# Side-chain swaps at the helical face of the exodeoxyribonuclease 7 small subunit

## The chemical problem

A helical surface offers a binder few obvious handholds. On this target, the face in question carries leucine, valine and alanine side chains around one exposed tryptophan, with glutamates and an arginine close by and a short polar loop at one end. A binder has to cover the greasy part without stranding charged or polar groups, and still satisfy the loop.

The target is the small subunit of exodeoxyribonuclease 7 from Microbacteriaceae, part of an enzyme that degrades single-stranded DNA. The binder is a nanobody, which meets the target mainly through its three variable loops, CDR1 to CDR3. All structures and binding outcomes below are computed, not measured in an experiment.

Target sequence: MASTPSTSRVSPGDAPTAGASTAGVSELSYEQARDELIRVVNDLEQGSSTLEQSLALWERGEALARRCEEWLIGAKARLDAARSASLSAANPGA

Starting nanobody: QVQLQESGGGLVQAGGSLRLSCAASGSIVRISLLGWYRQAPGKQREFVAISLAGNTDYAGSVKGRFTISRDNAKNTVYLQMNSLEPEDTAVYYCNVRGFLGDYWGQGTQVTVSA

Computed backbone of the complex, before any changes:
């Protein structure tokens, strides 16, 4: 199917080789994504050798953060549903 | 949500200098992808400068003349522009991209007279 990048646009500095920076992120649990995101942030804060290496780390960090956000949005929806159910049971005819 | 506002633009003679500032309403995390872009009339917005994790890169046409930097205490990104040329005339835009947000300023006009 179409390559991971859907466009041929070139940004400053070269993109990493296809499939490297974000491989496997979509399969991670919340805790796995969170723990790896913490490591990526620490690596970026220490400073990288090159812009290319920093960009690869940044791209993976972005994917991990989106993965964490997906989990949190889903968890919030489930929590809101549970609270609504409990409230309805407590006030059956307000 | 981060709001960005550029300032420091204006009219300057060729060979002159300007310093653009980009003030953020929220904290700019140290690992954010920082950038400056510009758009001349009738042209597409083009890359000028980028900073990530202490590394910088520049468009070939501005390399050696422009410098991107940041002041974490003031939550501000800068573009120092030296040896300005008429071809540098454009609206300059600040960009801050975090992991979950991509923020743009409204732009500041720079006009370089011959």
């Amino acid at each position: 199917m179409a390559s991971t990048p859907s466009t041929s646009r070139v940004s400053p500095g070269d993109a990493p080789t296809a499939g490297a920076s974000t491989a496997g992120v979509s399969e991670l649990s919340y805790e796995q994504a969170r723990d790896e995101l913490i490591r990526v942030v620490n690596d970026l804060e220490q400073g990288s050798s090159t812009l290319e290496q920093s960009l690869a780390l940044w791209e993976r960090g972005e994917a991990l953060a989106r993965r964490c956000e997906e989990w949190l949005i889903g968890a919030k929806a489930r929590l809101d549903a549970a609270r609504s159910a409990s409230l309805s049971a407590a006030n059956p005819g307000a | 949500q981060v709001q960005l506002q550029e300032s420091g633009g204006g009219l300057v003679q060729a060979g002159g200098s300007l310093r653009l500032s980009c003030a953020a309403s929220g904290s700019i995390v140290r690992i954010s992808l920082l950038g400056w872009y510009r758009q001349a009339p009738g042209k597409q917005r083009e890359f000028v400068a980028i900073s990530l994790a202490g590394n910088t890169d520049y468009a070939g046409s501005v390399k050696g003349r422009f410098t991107i930097s940041r002041d974490n205490a003031k939550n501000t990104v800068y573009l120092q522009m030296n040896s300005l040329e008429p071809e540098d005339t454009a609206v300059y835009y600040c960009n801050v991209r975090g992991f979950l947000g991509d923020y743009w300023g409204q732009g500041t006009q720079v006009t370089v007279s011959a």

Numbering is sequential along each chain, not an antibody scheme. In the starting model, the binder's Ile31 and Leu33 (CDR1), Leu52 (CDR2) and Arg97 and Phe99 (CDR3) all contact the target's Trp58. Leu100 (CDR3) lies against the target's Ala65 and Glu69, and Asn55 (CDR2) hydrogen-bonds to its Ser54. Each variant is compared with the baseline, the best design so far, and replaces it only if its predicted binding is stronger.

## p.Ile31Leu with p.Leu33Val

This variant swaps two CDR1 residues, and its predicted binding is stronger than that of the starting design. It becomes the baseline. Leu31 keeps Val41 and Glu45 of the target but loses Leu44, while its backbone still hydrogen-bonds to Trp58. Val33 stays on Trp58, as Leu33 did. Elsewhere, the binder's Arg30 gains a salt bridge with the target's Glu45. That new pairing of opposite charges may contribute, though the two swaps cannot be separated.

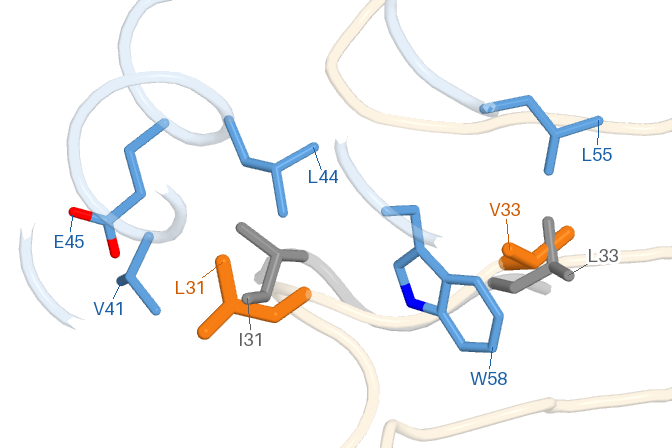
Close-up of p.Ile31Leu and p.Leu33Val, with old side chains in gray, new ones in orange and the target's Val41, Leu44, Glu45, Leu55 and Trp58 in blue. The close-ups each come from a single predicted structure, whose polar contacts are dashed; some don't hold up in repeat predictions, and the text doesn't count them.

## p.Leu52Phe with p.Phe99Leu

One swap is in CDR2 and the other in CDR3; together they leave the variant far inferior by the score, and the baseline stands. In the baseline, Leu52 touches the target's Ser54, Leu55 and Trp58, while Phe99 covers Leu37, Leu44, Trp58, Gly61, Glu62 and Ala65. The variant has no reliable modelled pose, so its new contacts cannot be read. A plausible reason is that leucine at 99 lacks the broad aromatic ring that covers so much of this surface, but the effect of Phe52 is not isolated.

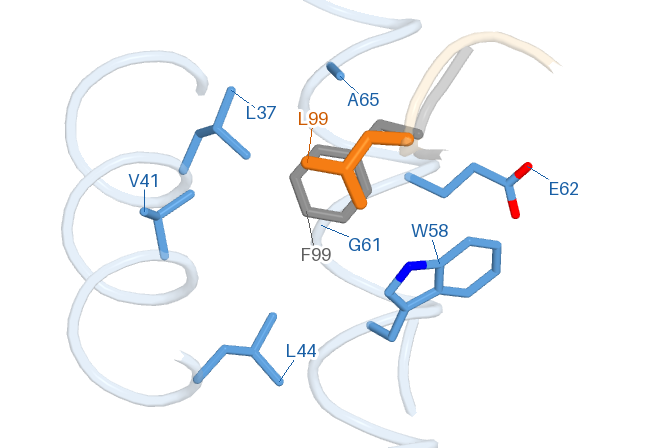
Close-up of p.Phe99Leu beside the target's Leu37, Val41, Leu44, Trp58, Gly61, Glu62 and Ala65.

## p.Ala53Gln with p.Leu100Phe

With a longer polar residue in CDR2 and an aromatic one in CDR3, this variant is superior by the score and becomes the baseline. Gln53 stays against the target's Leu44, as Ala53 did. Phe100 keeps Ala65 and Arg66 and adds Glu69. The binder's framework residue Phe47 also reaches the target's Met1, whereas Phe99 gives up Leu37 and Leu44. The larger side chain at 100 probably covers more of the helix, although Gln53 may share the credit.

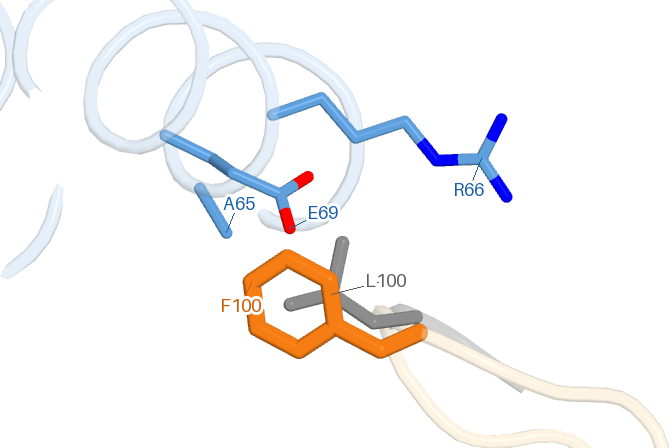
Close-up of p.Leu100Phe, with the old binder laid onto the new pose, beside the target's Ala65, Arg66 and Glu69.

## p.Val33Phe with p.Asn55Ser

These swaps enlarge a CDR1 side chain and shorten a CDR2 one. Predicted binding is much weaker, so the baseline is kept. Val33 had rested on the target's Leu55 and Trp58. Asn55 had contacted Thr50 and Leu51, and its side chain had hydrogen-bonded to Ser54 and to the backbone of Ser48. No trustworthy arrangement emerges for the variant. Serine's shorter side chain may fail to span the same hydrogen bonds, but Phe33 could equally be at fault.

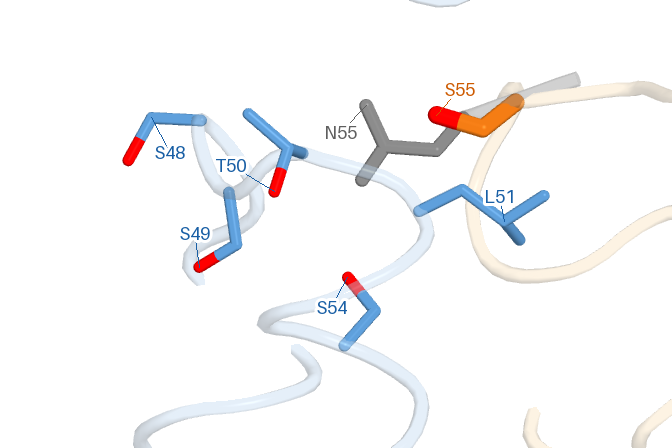
Close-up of p.Asn55Ser beside the target's Ser48, Ser49, Thr50, Leu51 and Ser54.

## p.Asp57Pro with p.Tyr58Phe

Both swaps fall at neighbouring positions in CDR2, and the result is far inferior by the score; the baseline does not change. The old contacts offer little explanation. Asp57 only grazes the target's Leu51, and Tyr58 has no steady contact with the target. The model of the variant is too uncertain to show what replaces them. Proline restricts the backbone, so it may disturb the shape of the loop rather than remove a contact, but Phe58 was changed at the same time.

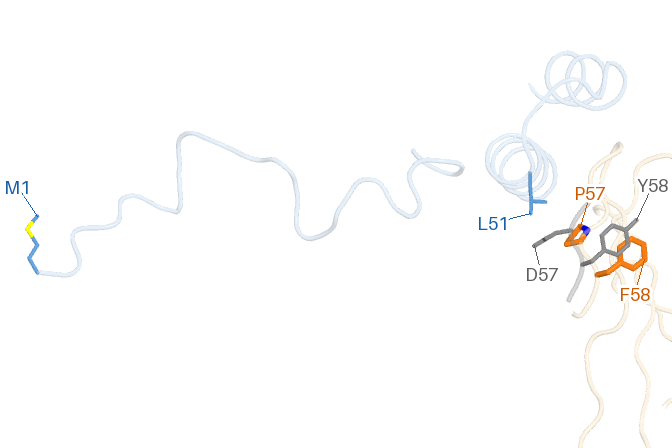
Close-up of p.Asp57Pro and p.Tyr58Phe beside the target's Met1 and Leu51.

## p.Leu52Thr with p.Asp57Gln

Here CDR2 receives a smaller, more polar residue at 52 and a neutral, longer one at 57. The variant's predicted binding is much weaker, and the baseline remains in place. Leu52 contributes hydrophobic contact with the target's Leu55 and Trp58 and also touches Ser54; Asp57 makes only a slight contact with Leu51. The new pose cannot be trusted in detail. The likelier loss is the greasy surface of Leu52, which threonine only partly supplies, though Gln57 is not cleared.

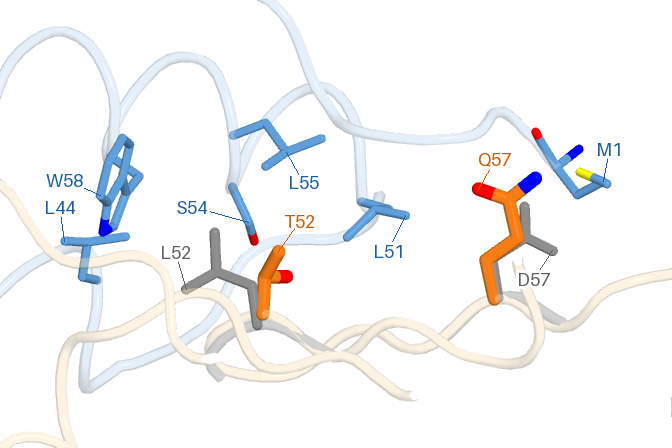
Close-up of p.Leu52Thr and p.Asp57Gln, with the variant laid onto the earlier design's pose, beside the target's Met1, Leu44, Leu51, Ser54, Leu55 and Trp58.

## p.Val33Gln with p.Gln53Leu

CDR1 gains a polar side chain while CDR2 loses one, and the variant is inferior by the score, so it is not carried forward. Gln33 still touches the target's Trp58 but no longer Leu55. Leu53 keeps the contact with Leu44 that Gln53 made. The whole pose shifts: Leu31 exchanges Glu45 for Leu44, Asp57 gains Leu51, Phe47 leaves Met1 and Asn55 leaves Thr50. Polar Gln33 probably suits the hydrophobic pair Leu55 and Trp58 less well than valine does, but Leu53 may also contribute.

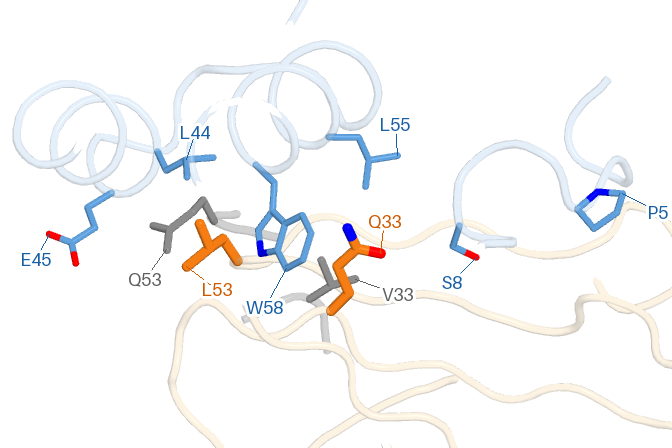
Close-up of p.Val33Gln and p.Gln53Leu beside the target's Pro5, Ser8, Leu44, Glu45, Leu55 and Trp58.

## p.Ser32Arg with p.Arg97Lys

This pair places a large, positively charged residue in CDR1 and exchanges one positive residue for another in CDR3. Predicted binding becomes much weaker, and the baseline is unchanged. Ser32 had only brushed the target's Trp58, while Arg97 had lain against it. The variant's contacts are unresolved. Since lysine preserves the charge at 97, the added bulk and charge at 32 are the more obvious disturbance, although this variant alone cannot settle the matter.

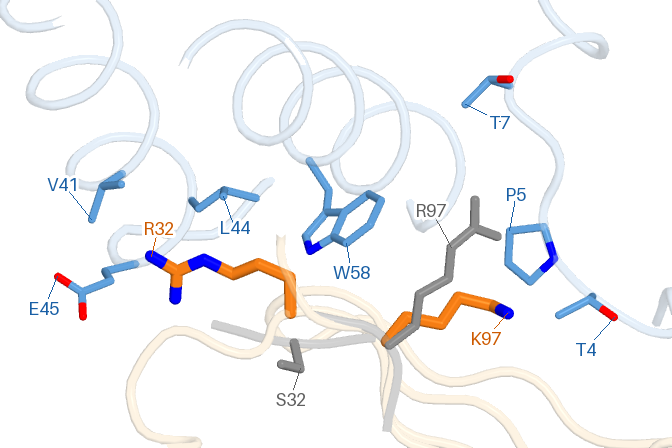
Close-up of p.Ser32Arg and p.Arg97Lys, with the variant laid onto the earlier design's pose, beside the target's Thr4, Pro5, Thr7, Val41, Leu44, Glu45 and Trp58.

## p.Phe99His with p.Phe100Trp

Two adjacent CDR3 aromatics change together. The variant is far inferior by the score, leaving the baseline as it was. Phe99 had covered the target's Trp58, Gly61, Glu62 and Ala65, with its backbone hydrogen-bonded to Arg66; Phe100 had touched Ala65, Arg66 and Glu69. What the new side chains do is not reliably modelled. Histidine is smaller and more polar than phenylalanine, which may suit this largely hydrophobic patch poorly, but the bulkier Trp100 is an equally open suspect.

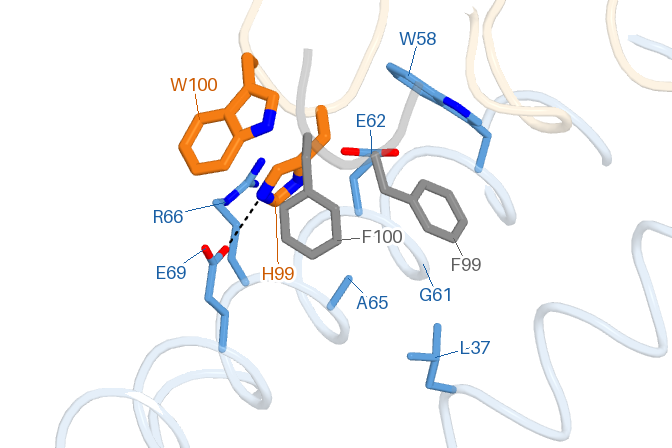
Close-up of p.Phe99His and p.Phe100Trp beside the target's Leu37, Trp58, Gly61, Glu62, Ala65, Arg66 and Glu69.

## p.Leu52Pro with p.Gly98Ala

With proline in CDR2 and alanine in CDR3, predicted binding is much weaker, and the baseline holds. This time the contacts can be read. Pro52 keeps the target's Ser54 and Leu55 and adds Leu51, but loses Trp58. Ala98 only skims Trp58 and Glu62, just as Gly98 did. The pose shifts, with Asn55 now hydrogen-bonding to the backbone of Leu51, Asp57 touching Leu51 and Phe47 losing Met1. The missing contact between residue 52 and the tryptophan is a reasonable explanation, though not a proven one.

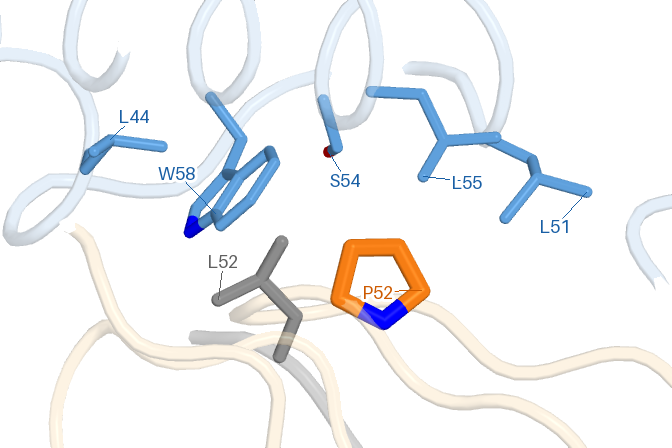
Close-up of p.Leu52Pro beside the target's Leu44, Leu51, Ser54, Leu55 and Trp58.

## p.Gln53Leu with p.Asn55Phe

Two polar CDR2 residues give way to hydrophobic ones, and the variant proves far inferior by the score. The baseline is retained. Gln53 had rested on the target's Leu44. Asn55 had touched Thr50 and Leu51 while hydrogen-bonding to Ser54 and the backbone of Ser48. The variant yields no dependable pose. Phenylalanine's side chain cannot form asparagine's hydrogen bonds, which probably matters beside this polar loop, but Leu53 changes at the same time.

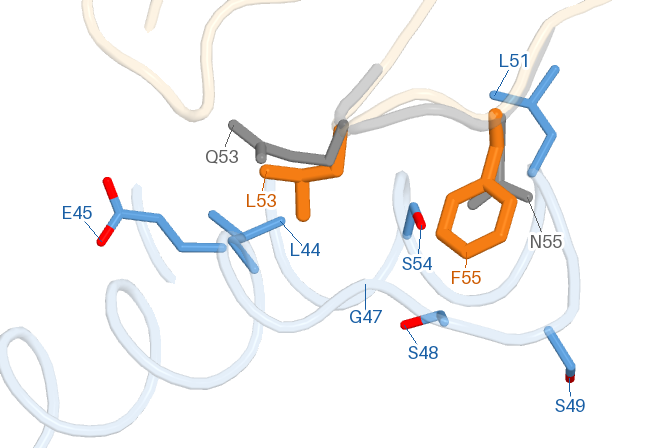
Close-up of p.Gln53Leu and p.Asn55Phe, with the variant laid onto the earlier design's pose, beside the target's Leu44, Glu45, Gly47, Ser48, Ser49, Leu51 and Ser54.

## p.Asp57Asn with p.Arg97Lys

CDR2 loses a negative charge, and CDR3 exchanges arginine for lysine. Predicted binding is stronger, and this variant becomes the baseline. Lys97 still lies against the target's Trp58. Asn57 makes only slight contact with Gly13 and Leu51, and Phe47 no longer touches Met1. These contacts do not explain the improvement, nor do they divide it between the swaps. The result does show that Lys97 can be accommodated, which shifts suspicion for the earlier loss with p.Ser32Arg towards Arg32.

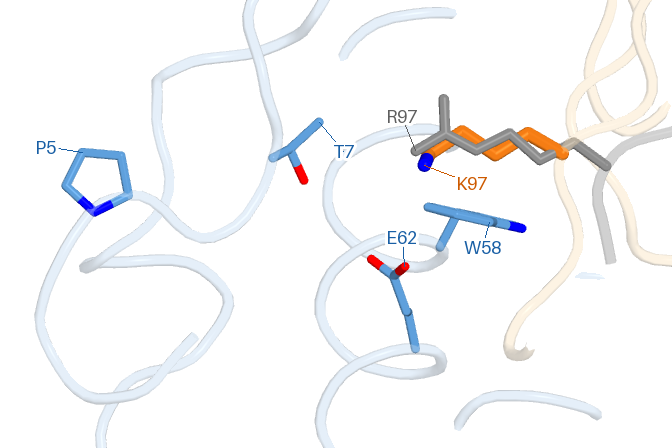
Close-up of p.Arg97Lys beside the target's Pro5, Thr7, Trp58 and Glu62.

## p.Leu52Val with p.Gly98Met

A slightly smaller hydrophobic residue enters CDR2 and a much larger one enters CDR3. The variant is far inferior by the score, and the baseline survives. Val52 touches the target's Leu51, Ser54 and Leu55 but not Trp58. Met98 merely grazes Trp58 and Glu62, as glycine did. Leu31 trades Glu45 for Leu44, Asn57 gains Leu51, and Gln53 hydrogen-bonds to the backbone of Leu44. Valine is probably too short to keep Leu52's tryptophan contact, but a loss this large may also involve Met98.

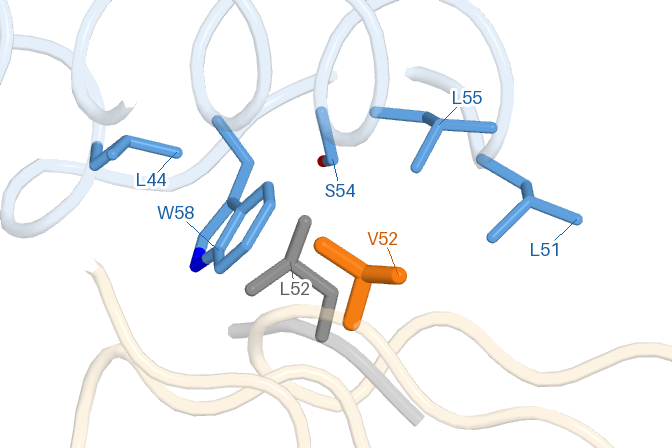
Close-up of p.Leu52Val beside the target's Leu44, Leu51, Ser54, Leu55 and Trp58.

## p.Lys97Leu with p.Phe99His

Both swaps are in CDR3, and together they make predicted binding much weaker; the baseline is not replaced. Lys97 had lain on the target's Trp58, and Phe99 on Trp58, Gly61, Glu62 and Ala65. No new contacts can be assigned with confidence. As before, histidine offers a smaller, more polar ring than phenylalanine, a likely handicap here. Whether losing the positive charge at 97 adds to the damage remains unknown.

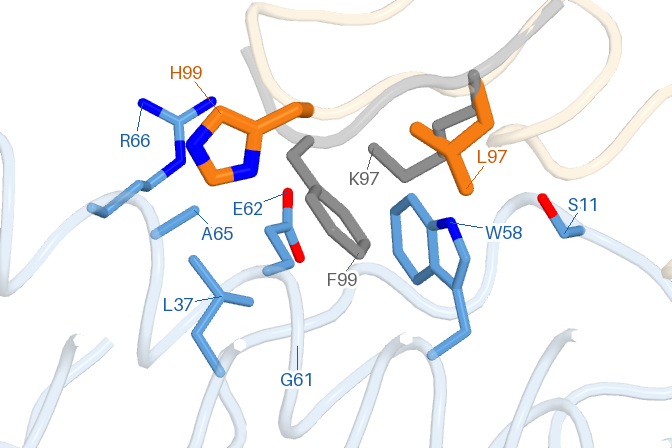
Close-up of p.Lys97Leu and p.Phe99His, with the variant laid onto the earlier design's pose, beside the target's Ser11, Leu37, Trp58, Gly61, Glu62, Ala65 and Arg66.

## p.Arg30Lys with p.Leu52Asp

CDR1 keeps its positive charge, while CDR2 gains a negative one. By the score the variant is far inferior, and the baseline stays. Arg30 barely meets the target's Glu45, whereas Leu52 touches Ser54, Leu55 and Trp58. The variant's pose is not dependable. A charged aspartate is a poor substitute for leucine against Leu55 and Trp58, which is the simplest inference, though Lys30 is not tested alone.

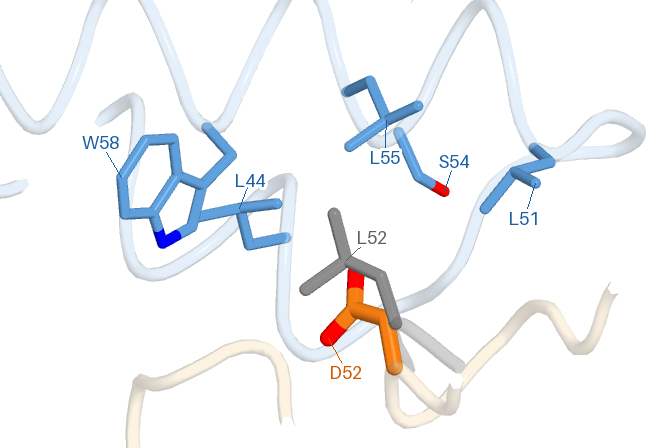
Close-up of p.Leu52Asp, with the variant laid onto the earlier design's pose, beside the target's Leu44, Leu51, Ser54, Leu55 and Trp58.

## p.Asn55Phe with p.Phe100Trp

These swaps put larger aromatics in CDR2 and CDR3. Predicted binding is much weaker, so the baseline goes forward unchanged. Asn55 had supplied hydrogen bonds to the target's Ser54 and the backbone of Ser48, plus contacts with Thr50 and Leu51. Phe100 had touched Ala65 and Glu69. The replacement contacts remain unresolved. Losing asparagine's hydrogen-bonding groups is again a likely cost, while the share due to Trp100 is unclear.

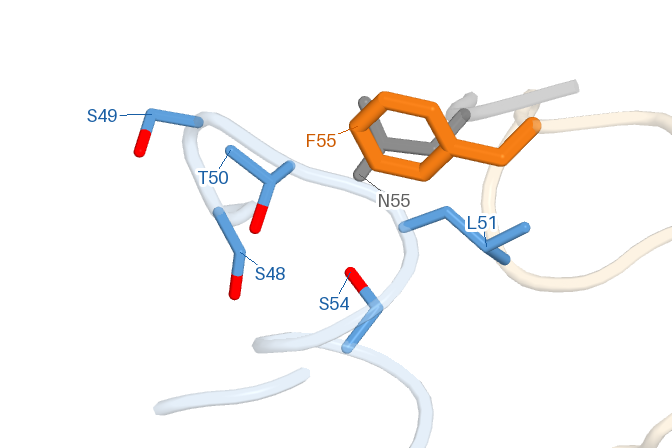
Close-up of p.Asn55Phe beside the target's Ser48, Ser49, Thr50, Leu51 and Ser54.

## The best design overall

The best design is the variant that introduced Asn57 and Lys97. It also carries Leu31, Val33, Gln53 and Phe100. Its predicted binding is much stronger than that of the starting nanobody, with moderate confidence in the modelled interface.

Final nanobody: QVQLQESGGGLVQAGGSLRLSCAASGSIVRLSVLGWYRQAPGKQREFVAISLQGNTNYAGSVKGRFTISRDNAKNTVYLQMNSLEPEDTAVYYCNVKGFFGDYWGQGTQVTVSA

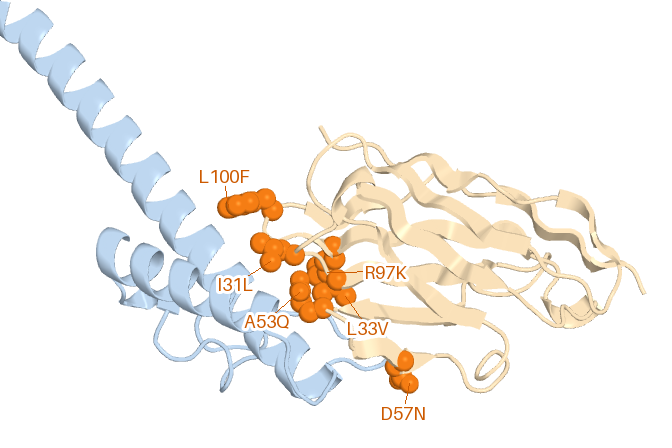
The whole final complex, with the target in pale blue, the binder in pale orange and the side chains that differ from the start as orange spheres.

## What this target wants from a binder

The predictions favor a hydrophobic grip centred on the target's Trp58. At binder position 52, leucine is the clear preference: phenylalanine, threonine, proline, valine and aspartate all accompany much weaker predicted binding. Every one of them came with a second swap, but the pattern holds across different partners. Where the pose could be read, the Trp58 contact from this position was gone.

Position 99 favors phenylalanine, whose broad ring covers Trp58, Gly61, Glu62 and Ala65; leucine and histidine both appear in much weaker variants. Position 100 also seems to favor phenylalanine, next to Ala65 and Glu69. Tryptophan there fares badly twice, though never alone. In CDR1, the predictions favor Leu31 with a compact, hydrophobic Val33, and give no support to phenylalanine or glutamine at 33.

The polar loop calls for something different. Asn55 combines hydrogen bonds to Ser54 and the backbone of Ser48 with contacts to Thr50 and Leu51, and variants with serine or phenylalanine there are much weaker by prediction. Gln53 is the favored companion against Leu44. Leucine keeps that contact, yet both variants containing it lose ground.

Lysine at 97 and asparagine at 57 are favored as a pair, without separate credit. Proline or glutamine at 57, arginine at 32, leucine at 97 and larger residues at 98 are best treated with caution, since each appears only in weaker variants alongside another swap. Overall, the predictions favor keeping leucine and phenylalanine over the greasy helical face, reserving hydrogen-bonding side chains for the loop, and avoiding new charge or polarity against Leu55 and Trp58.